# Mutating a minibinder against a Marinobacter DUF1415 protein

The target is a DUF1415 domain-containing protein from Marinobacter.

Target sequence: MTDTHNPAIADTRRWVETAVIGLNLCPFARAPYVRSQVHFAVTEATDDEGIAEALLAEIHQLQALPAEERETTLLILTEGLADFDAFNDFLGLADNLLEHLELDGTFQIASFHPDYRFADTPDDAIDNYTNRSPLPILHILREDSVAEAAEAMDDPDAIYRANIERLRALGHDGWRRLWPSNASPDRR

Starting binder sequence: MSEEEYEELREKYREDRREFKAALRALRRRLGGPSRAVQRFKFAVNRALAEMLYILRNPDELDYEEVLEAFEEYRRRLRDLLNAIRGLL

This is the structural model for those sequences.
Amino acid sequence: MTDTHNPAIADTRRWVETAVIGLNLCPFARAPYVRSQVHFAVTEATDDEGIAEALLAEIHQLQALPAEERETTLLILTEGLADFDAFNDFLGLADNLLEHLELDGTFQIASFHPDYRFADTPDDAIDNYTNRSPLPILHILREDSVAEAAEAMDDPDAIYRANIERLRALGHDGWRRLWPSNASPDRR
Amino acid sequence: MSEEEYEELREKYREDRREFKAALRALRRRLGGPSRAVQRFKFAVNRALAEMLYILRNPDELDYEEVLEAFEEYRRRLRDLLNAIRGLL
Repeated sequence: MTDTHNPAIADTRRWVETAVIGLNLCPFARAPYVRSQVHFAVTEATDDEGIAEALLAEIHQLQALPAEERETTLLILTEGLADFDAFNDFLGLADNLLEHLELDGTFQIASFHPDYRFADTPDDAIDNYTNRSPLPILHILREDSVAEAAEAMDDPDAIYRANIERLRALGHDGWRRLWPSNASPDRR
Repeated sequence: MSEEEYEELREKYREDRREFKAALRALRRRLGGPSRAVQRFKFAVNRALAEMLYILRNPDELDYEEVLEAFEEYRRRLRDLLNAIRGLL
């Protein structure tokens, strides 16, 4: 199956366009996305070993390419880590793996998950939705790209407050309508 | 600044980064997962790291005293962030 015909990739692209870019959750996402510098990868692996192998393969591919060709990779988990607590545990393993391989100065892993929740935010608050993706995602970021984005931001707290305000205006029902499972294929 | 002097600063930078990451892991574990507090600390550190890393990679832009002043300010900010994390543990 090509990337353009994979349903998981299609759903994730819609999420990036509709939520990440469309709600301006990350003001720096539009440029690499429209320049085709965001790579979408899929793994059907279900256990930690298989997911770690897929992660390392994507890190190696990213490492071999200039940022102009591939700035970042979204590794989509179609079968594994559907439980957020298991996903959270795996993030610790992923960080340890990067440190062991001495890649933690070059790459970092950000995360998105359908049931994402911040420990210091009420479980049912829409505030958690800044990181809620259609499927579990391991986002492989170049440290240089993160540094450039951080340097360009004047007030990151203002960005977060604006994100929360937009999400609250959208509401839980508005959020649910963004995902492909809410769309009818016979509607025009 | 000599290459040996820059490498000494780079080693201190790497040590500071390891200490900060260890503190963030402890905070994440105490909180039971990711948190807005951890995310905000990571962002603040990434901004400070970017400025310092740029200076360390471009030795001709500042003289030795200017580099040391920038490094001390970076370490002060990082120490404040580390103390804030430890206050939540």

Every structure and binding effect here is a computed estimate, and none has been measured.

## Candidate 1: Q39E and R47D

What do Q39E and R47D do to predicted binding?

Prediction: Nothing notable; it holds steady.

Both mutations put acids on the binder's second helix. Position 39 nearly loses touch with target F118, and D47 gives up arginine's hydrogen bonds to the backbone of target M153 and D154. Binder A50 picks up target A150 and E151, which may compensate. The starting design remains the incumbent.

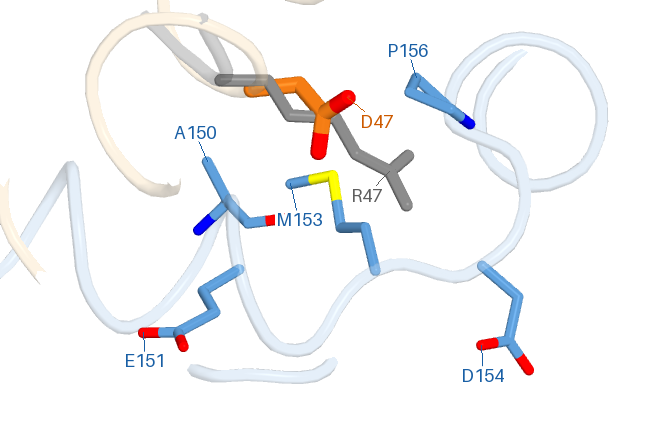
R47D beside target A150, M153 and D154, with the old side chain gray, the new one orange and target residues blue. Only one of the repeated predictions is pictured each time, with dashes for its possible hydrogen bonds; the text follows the consensus of the predictions, so the two can differ.

## Candidate 2: S35F and R36H

I'm deciding whether to order the S35F/R36H variant. Should it bind better or worse than the incumbent?

Prediction: Worse; binding drops.

In the incumbent, loop residue S35 rests against target D120, while R36, at the start of helix 2, contacts target F118 and hydrogen bonds to D120, D127 and T130. A bulky phenylalanine and a shorter histidine may fit this spot poorly, but the candidate has no reliable pose to inspect.

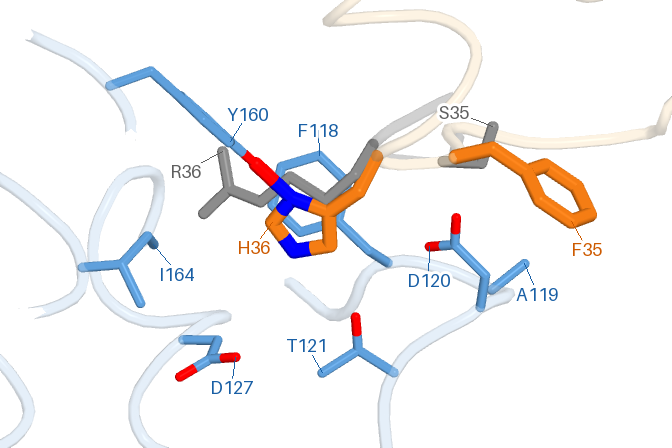
S35F and R36H near target F118, D120 and D127.

## Candidate 3: R17A and R28K

Assume R17A and R28K are introduced. Is binding predicted to drop?

Prediction: Yes, it is.

Both sit on helix 1, where the arginines only graze the target. K28 gains a salt bridge to target D95, but A17 loses the light contact with target D104 and G105, and binder F43 slips off target A150. The new bridge is apparently not enough.

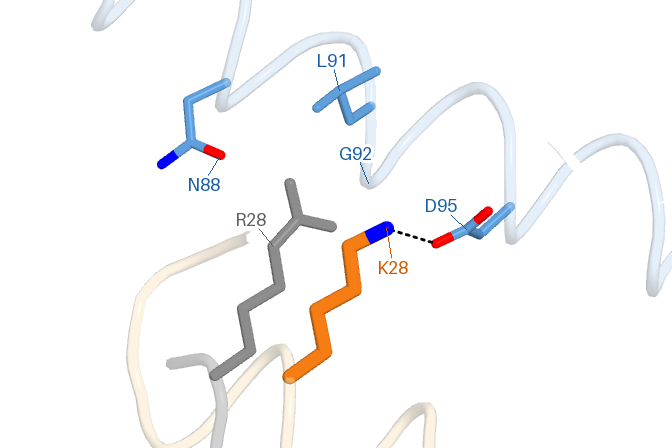
R28K near target N88, L91, G92 and D95.

## Candidate 4: R28K, G33L and R47K

Could you assess whether R28K, G33L and R47K make a better or a worse binder?

Prediction: Neither; it stays comparable.

K28 again pairs with target D95, and L33 in the loop settles against target A119. K47 keeps only the hydrogen bond to target M153, and binder F43 loses target A150 and M153. Gains and losses may cancel, and the incumbent stays.

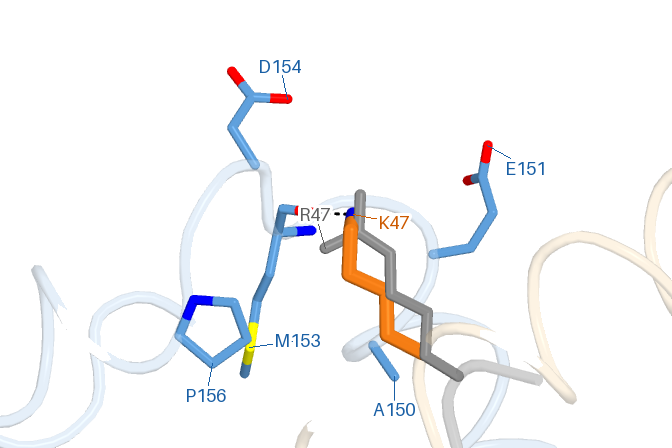
R47K beside target A150, M153 and D154.

## Candidate 5: P34W, S35K and K42L

What is the expected effect of P34W, S35K and K42L on binding?

Prediction: They weaken it greatly.

The incumbent's P34 nestles against target F84 and Y116 and makes a backbone hydrogen bond with A119, while S35 touches target D120. K42, on helix 2, only brushes target Q108. Two large side chains could disrupt the loop's fit, though without a trustworthy pose this is a guess.

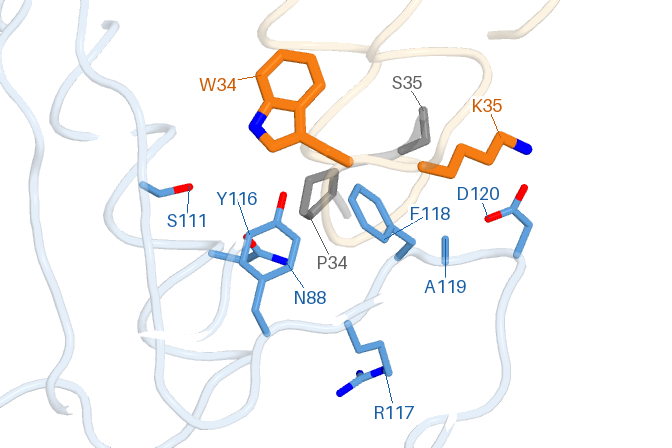
P34W and S35K near target Y116, A119 and D120.

## Candidate 6: R17I, Q39M and R47K

If I order the R17I/Q39M/R47K variant, should I expect better or worse binding than the incumbent's?

Prediction: Better; binding improves.

Where arginine barely reached, I17 lies against target G105 and E143. Nearby, binder R18 gains a salt bridge to target D104, and binder K21 a hydrogen bond to the backbone of target F107. K47 now bonds to the backbone of target A150, E151 and M153, while M39 only skims target F118.

Closer seating of helix 1 is a plausible cause, although no mutation is isolated. This candidate becomes the incumbent.

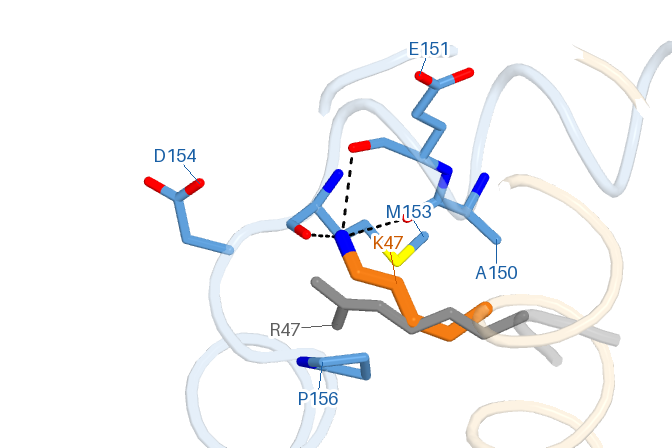
R47K near target A150, E151 and M153.

## Candidate 7: Y13F, R36K and K42R

With Y13F, R36K and K42R in place, is binding predicted to fall?

Prediction: Yes, it falls.

K36 forms a salt bridge with target D127 but lacks arginine's hydrogen bonds to T130, Y160 and the D127 backbone. Lysine keeps the charge, yet probably cannot match arginine's broad spread of donors. On helix 1, F13 loses tyrosine's faint contact with target D144 and A147, and R42 still hardly reaches target Q108.

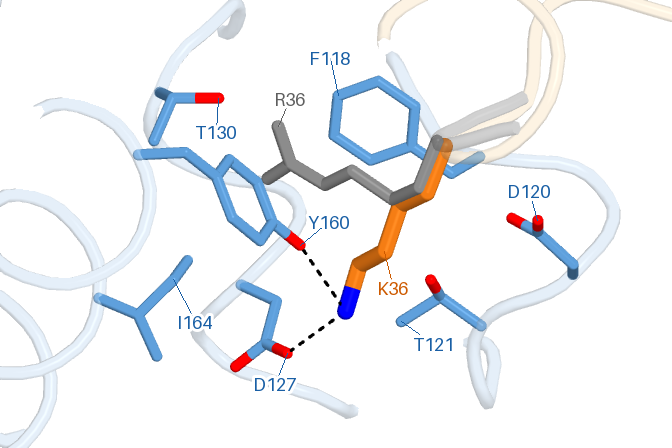
R36K among target F118, D127, T130 and Y160.

## Candidate 8: A22R and N46Q

Do A22R and N46Q turn the incumbent into a better or a worse binder?

Prediction: A better binder.

On helix 1, R22 reaches target E99 for a salt bridge where alanine had no steady contact. On helix 2, the longer Q46 stays against target V146 and adds a hydrogen bond to the A147 backbone. Either could help, and both carry forward in the new incumbent.

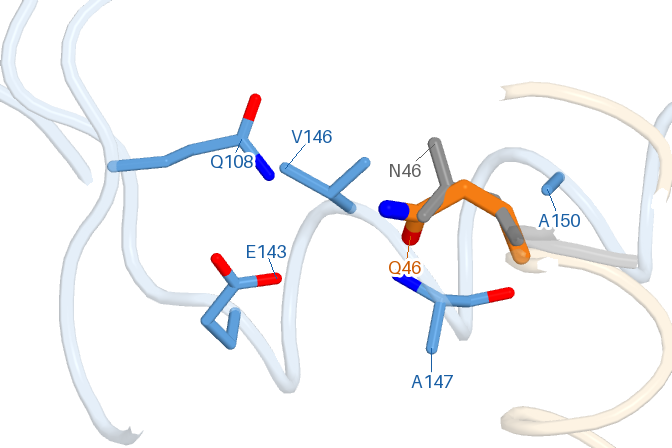
N46Q beside target V146 and A147.

## Candidate 9: R18Y and S35H

What do R18Y and S35H do to modelled binding?

Prediction: They weaken it.

Y18 on helix 1 extends its contact from target D104 to G105, and H35 touches target A119 as well as D120. However, binder I17 loses target G105 and E143, and binder R14 loses a salt bridge to target D144. The rings may gain their contacts by shifting helix 1.

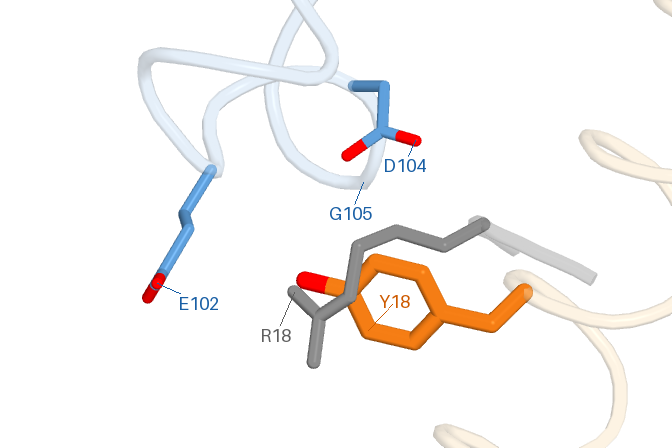
R18Y near target D104 and G105.

## Candidate 10: L31Q and S35A

I'm weighing an order of the L31Q/S35A variant. Is it expected to beat the incumbent?

Prediction: No; binding drops sharply.

Position 31, late in helix 1, still just grazes target A119, and A35 still touches target D120. Farther off, binder F43 loses target M153 and binder K47 stops resting on target A150. The contacts do little to explain so large a drop. Serine's hydroxyl or leucine's hydrophobic bulk may help shape the loop.

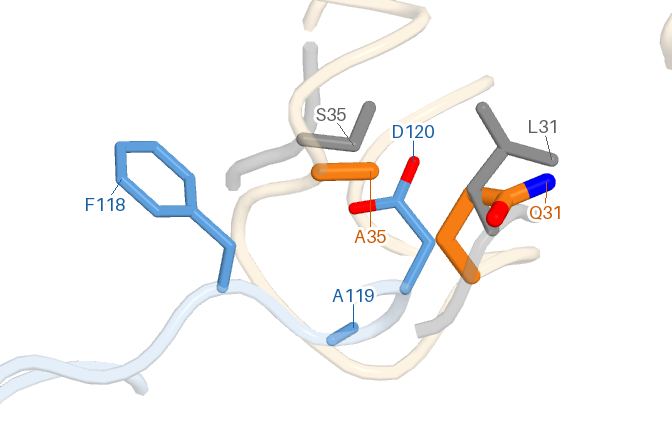
L31Q and S35A near target A119 and D120.

## Candidate 11: R18K and R40F

Assume R18K and R40F are made. Is binding predicted to drop?

Prediction: Yes, it declines.

K18 touches target D104 just as arginine did. On helix 2, F40 forfeits the salt bridge to target D157 and makes only glancing contact. An uncharged ring is a poor partner for aspartate, so R40F is the likelier cause.

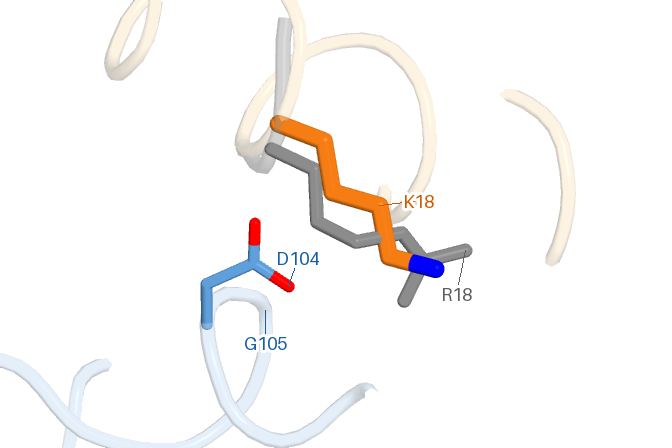
R18K beside target D104 and G105.

## Candidate 12: Y13R and R28Q

Would Y13R and R28Q give a better or a worse binder?

Prediction: A better one.

R13 replaces tyrosine's marginal contact with a salt bridge to target D144, as binder R14 gives up its own. Q28 drops a salt bridge to target D95, which therefore seems dispensable. Binder R36 also regains its hydrogen bond to the target D127 backbone. This candidate takes over as the incumbent.

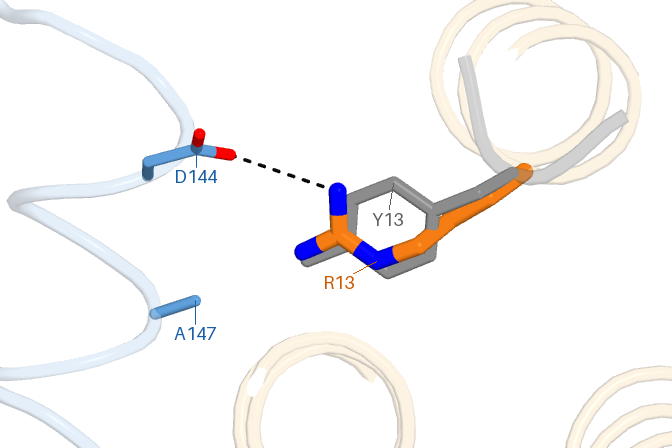
Y13R near target D144 and A147.

## Candidate 13: R13Y, I17R and Q46Y

How do R13Y, I17R and Q46Y affect predicted binding?

Prediction: They weaken it severely.

Y13 loses the salt bridge to target D144. R17 picks that bridge up but no longer lies against target G105. Y46 trades the hydrogen bond to target A147 for bonds to Q108 and E143. These new polar contacts apparently cannot make up for the lost helix 1 arrangement, though tyrosine's bulk at 46 could also be responsible.

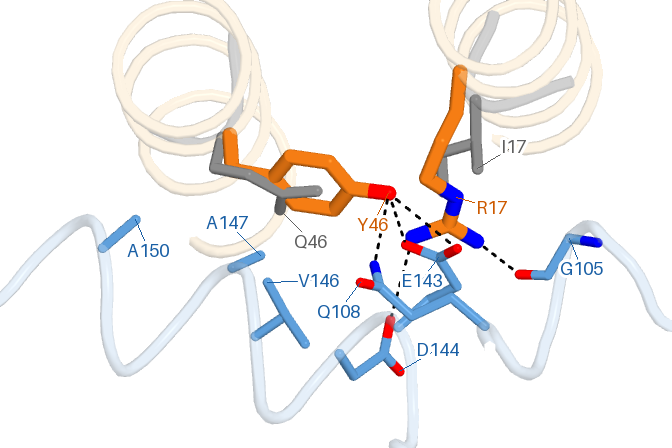
I17R and Q46Y near target G105, Q108, E143 and D144.

## Candidate 14: R36P and V45Y

Before I order the R36P/V45Y variant, is it predicted to bind better or worse than the incumbent?

Prediction: Worse; binding drops.

P36 loses arginine's contact with target F118 and its hydrogen bonds to D120 and D127, and scarcely reaches Y160. Proline has neither a backbone NH nor side-chain donors, which probably explains the loss. Y45 on helix 2 adds only faint contact with target Q108 and E143.

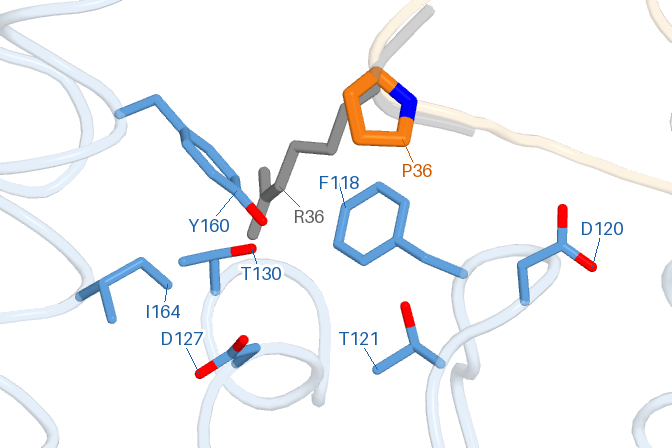
R36P near target F118, D120, D127 and Y160.

## Candidate 15: R14K and K42A

Suppose R14K and K42A are introduced. Is binding predicted to fall?

Prediction: No, it stays level.

K14 on helix 1 keeps arginine's contact with target G105. A42 loses a hydrogen bond to target Q108 at no evident cost, suggesting that this bond contributes little. The incumbent is unchanged.

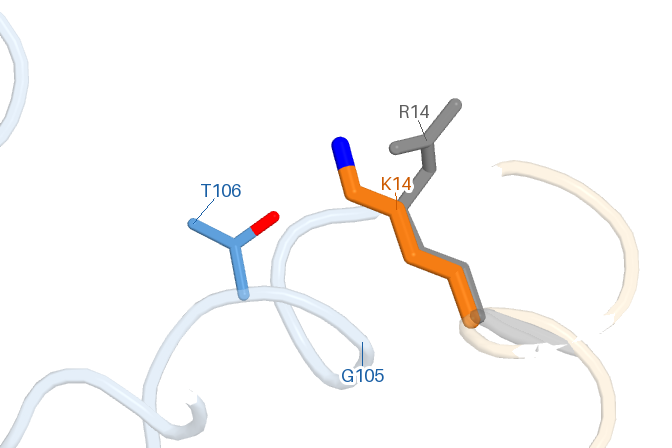
R14K beside target G105 and T106.

## Candidate 16: L24A and Q46N

Could you judge whether L24A and Q46N make a better or a worse binder?

Prediction: A better binder.

Position 24 on helix 1 has no steady target contact before or after. N46 stays against target V146 and A147 but loses glutamine's hydrogen bond. Elsewhere, binder P34 regains target F84, binder S35 hydrogen bonds to target D120, and binder L53 meets target E148.

The gain may be indirect, through a small shift in how the binder sits. Both mutations are kept, returning position 46 to its original asparagine.

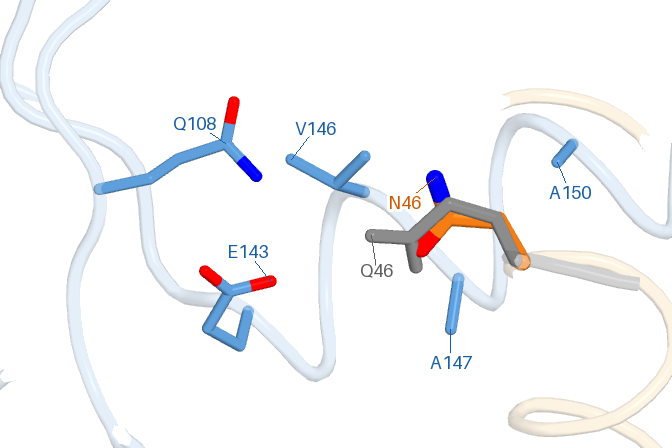
Q46N beside target V146 and A147.

## What this target wants from a binder

Candidate 16 is the best overall, with a confidently modelled interface and far better predicted binding than the start. It carries Y13R, R17I, A22R, L24A, R28Q, Q39M and R47K.

Final binder sequence: MSEEEYEELREKRREDIREFKRAARALQRRLGGPSRAVMRFKFAVNKALAEMLYILRNPDELDYEEVLEAFEEYRRRLRDLLNAIRGLL

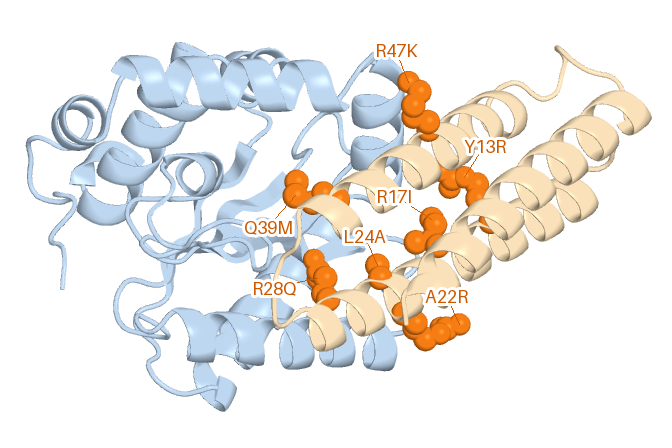
The final complex, with the target pale blue, the binder pale orange and side chains that differ from the start as orange spheres.

The predictions favor positive side chains facing the target's many acids. Binder R13 and R57 meet target D144, R18 meets D104, K21 meets E143, R25 meets D95 and R40 meets D157. Binder position 17 seems to prefer isoleucine, lying against target G105 and E143, to arginine or alanine.

They also favor keeping the binder's P34, S35 and R36, which grip the target around F118 to D120. Every candidate that alters this stretch has weaker predicted binding, though each carries more than one mutation.

Along helix 2, the favored design sets hydrophobic F43 against target A150, M153 and P156. Compact N46 and A50 lie against target A147, and K47 donates hydrogen bonds to the target backbone. Binder positions 28, 39, 42 and 47 appear fairly tolerant.

The predictions argue against bulky residues at binder positions 34 and 35, against replacing R36, even with lysine, and against an aromatic in place of R40. New contacts do not guarantee stronger predicted binding, especially when existing ones are lost along the way.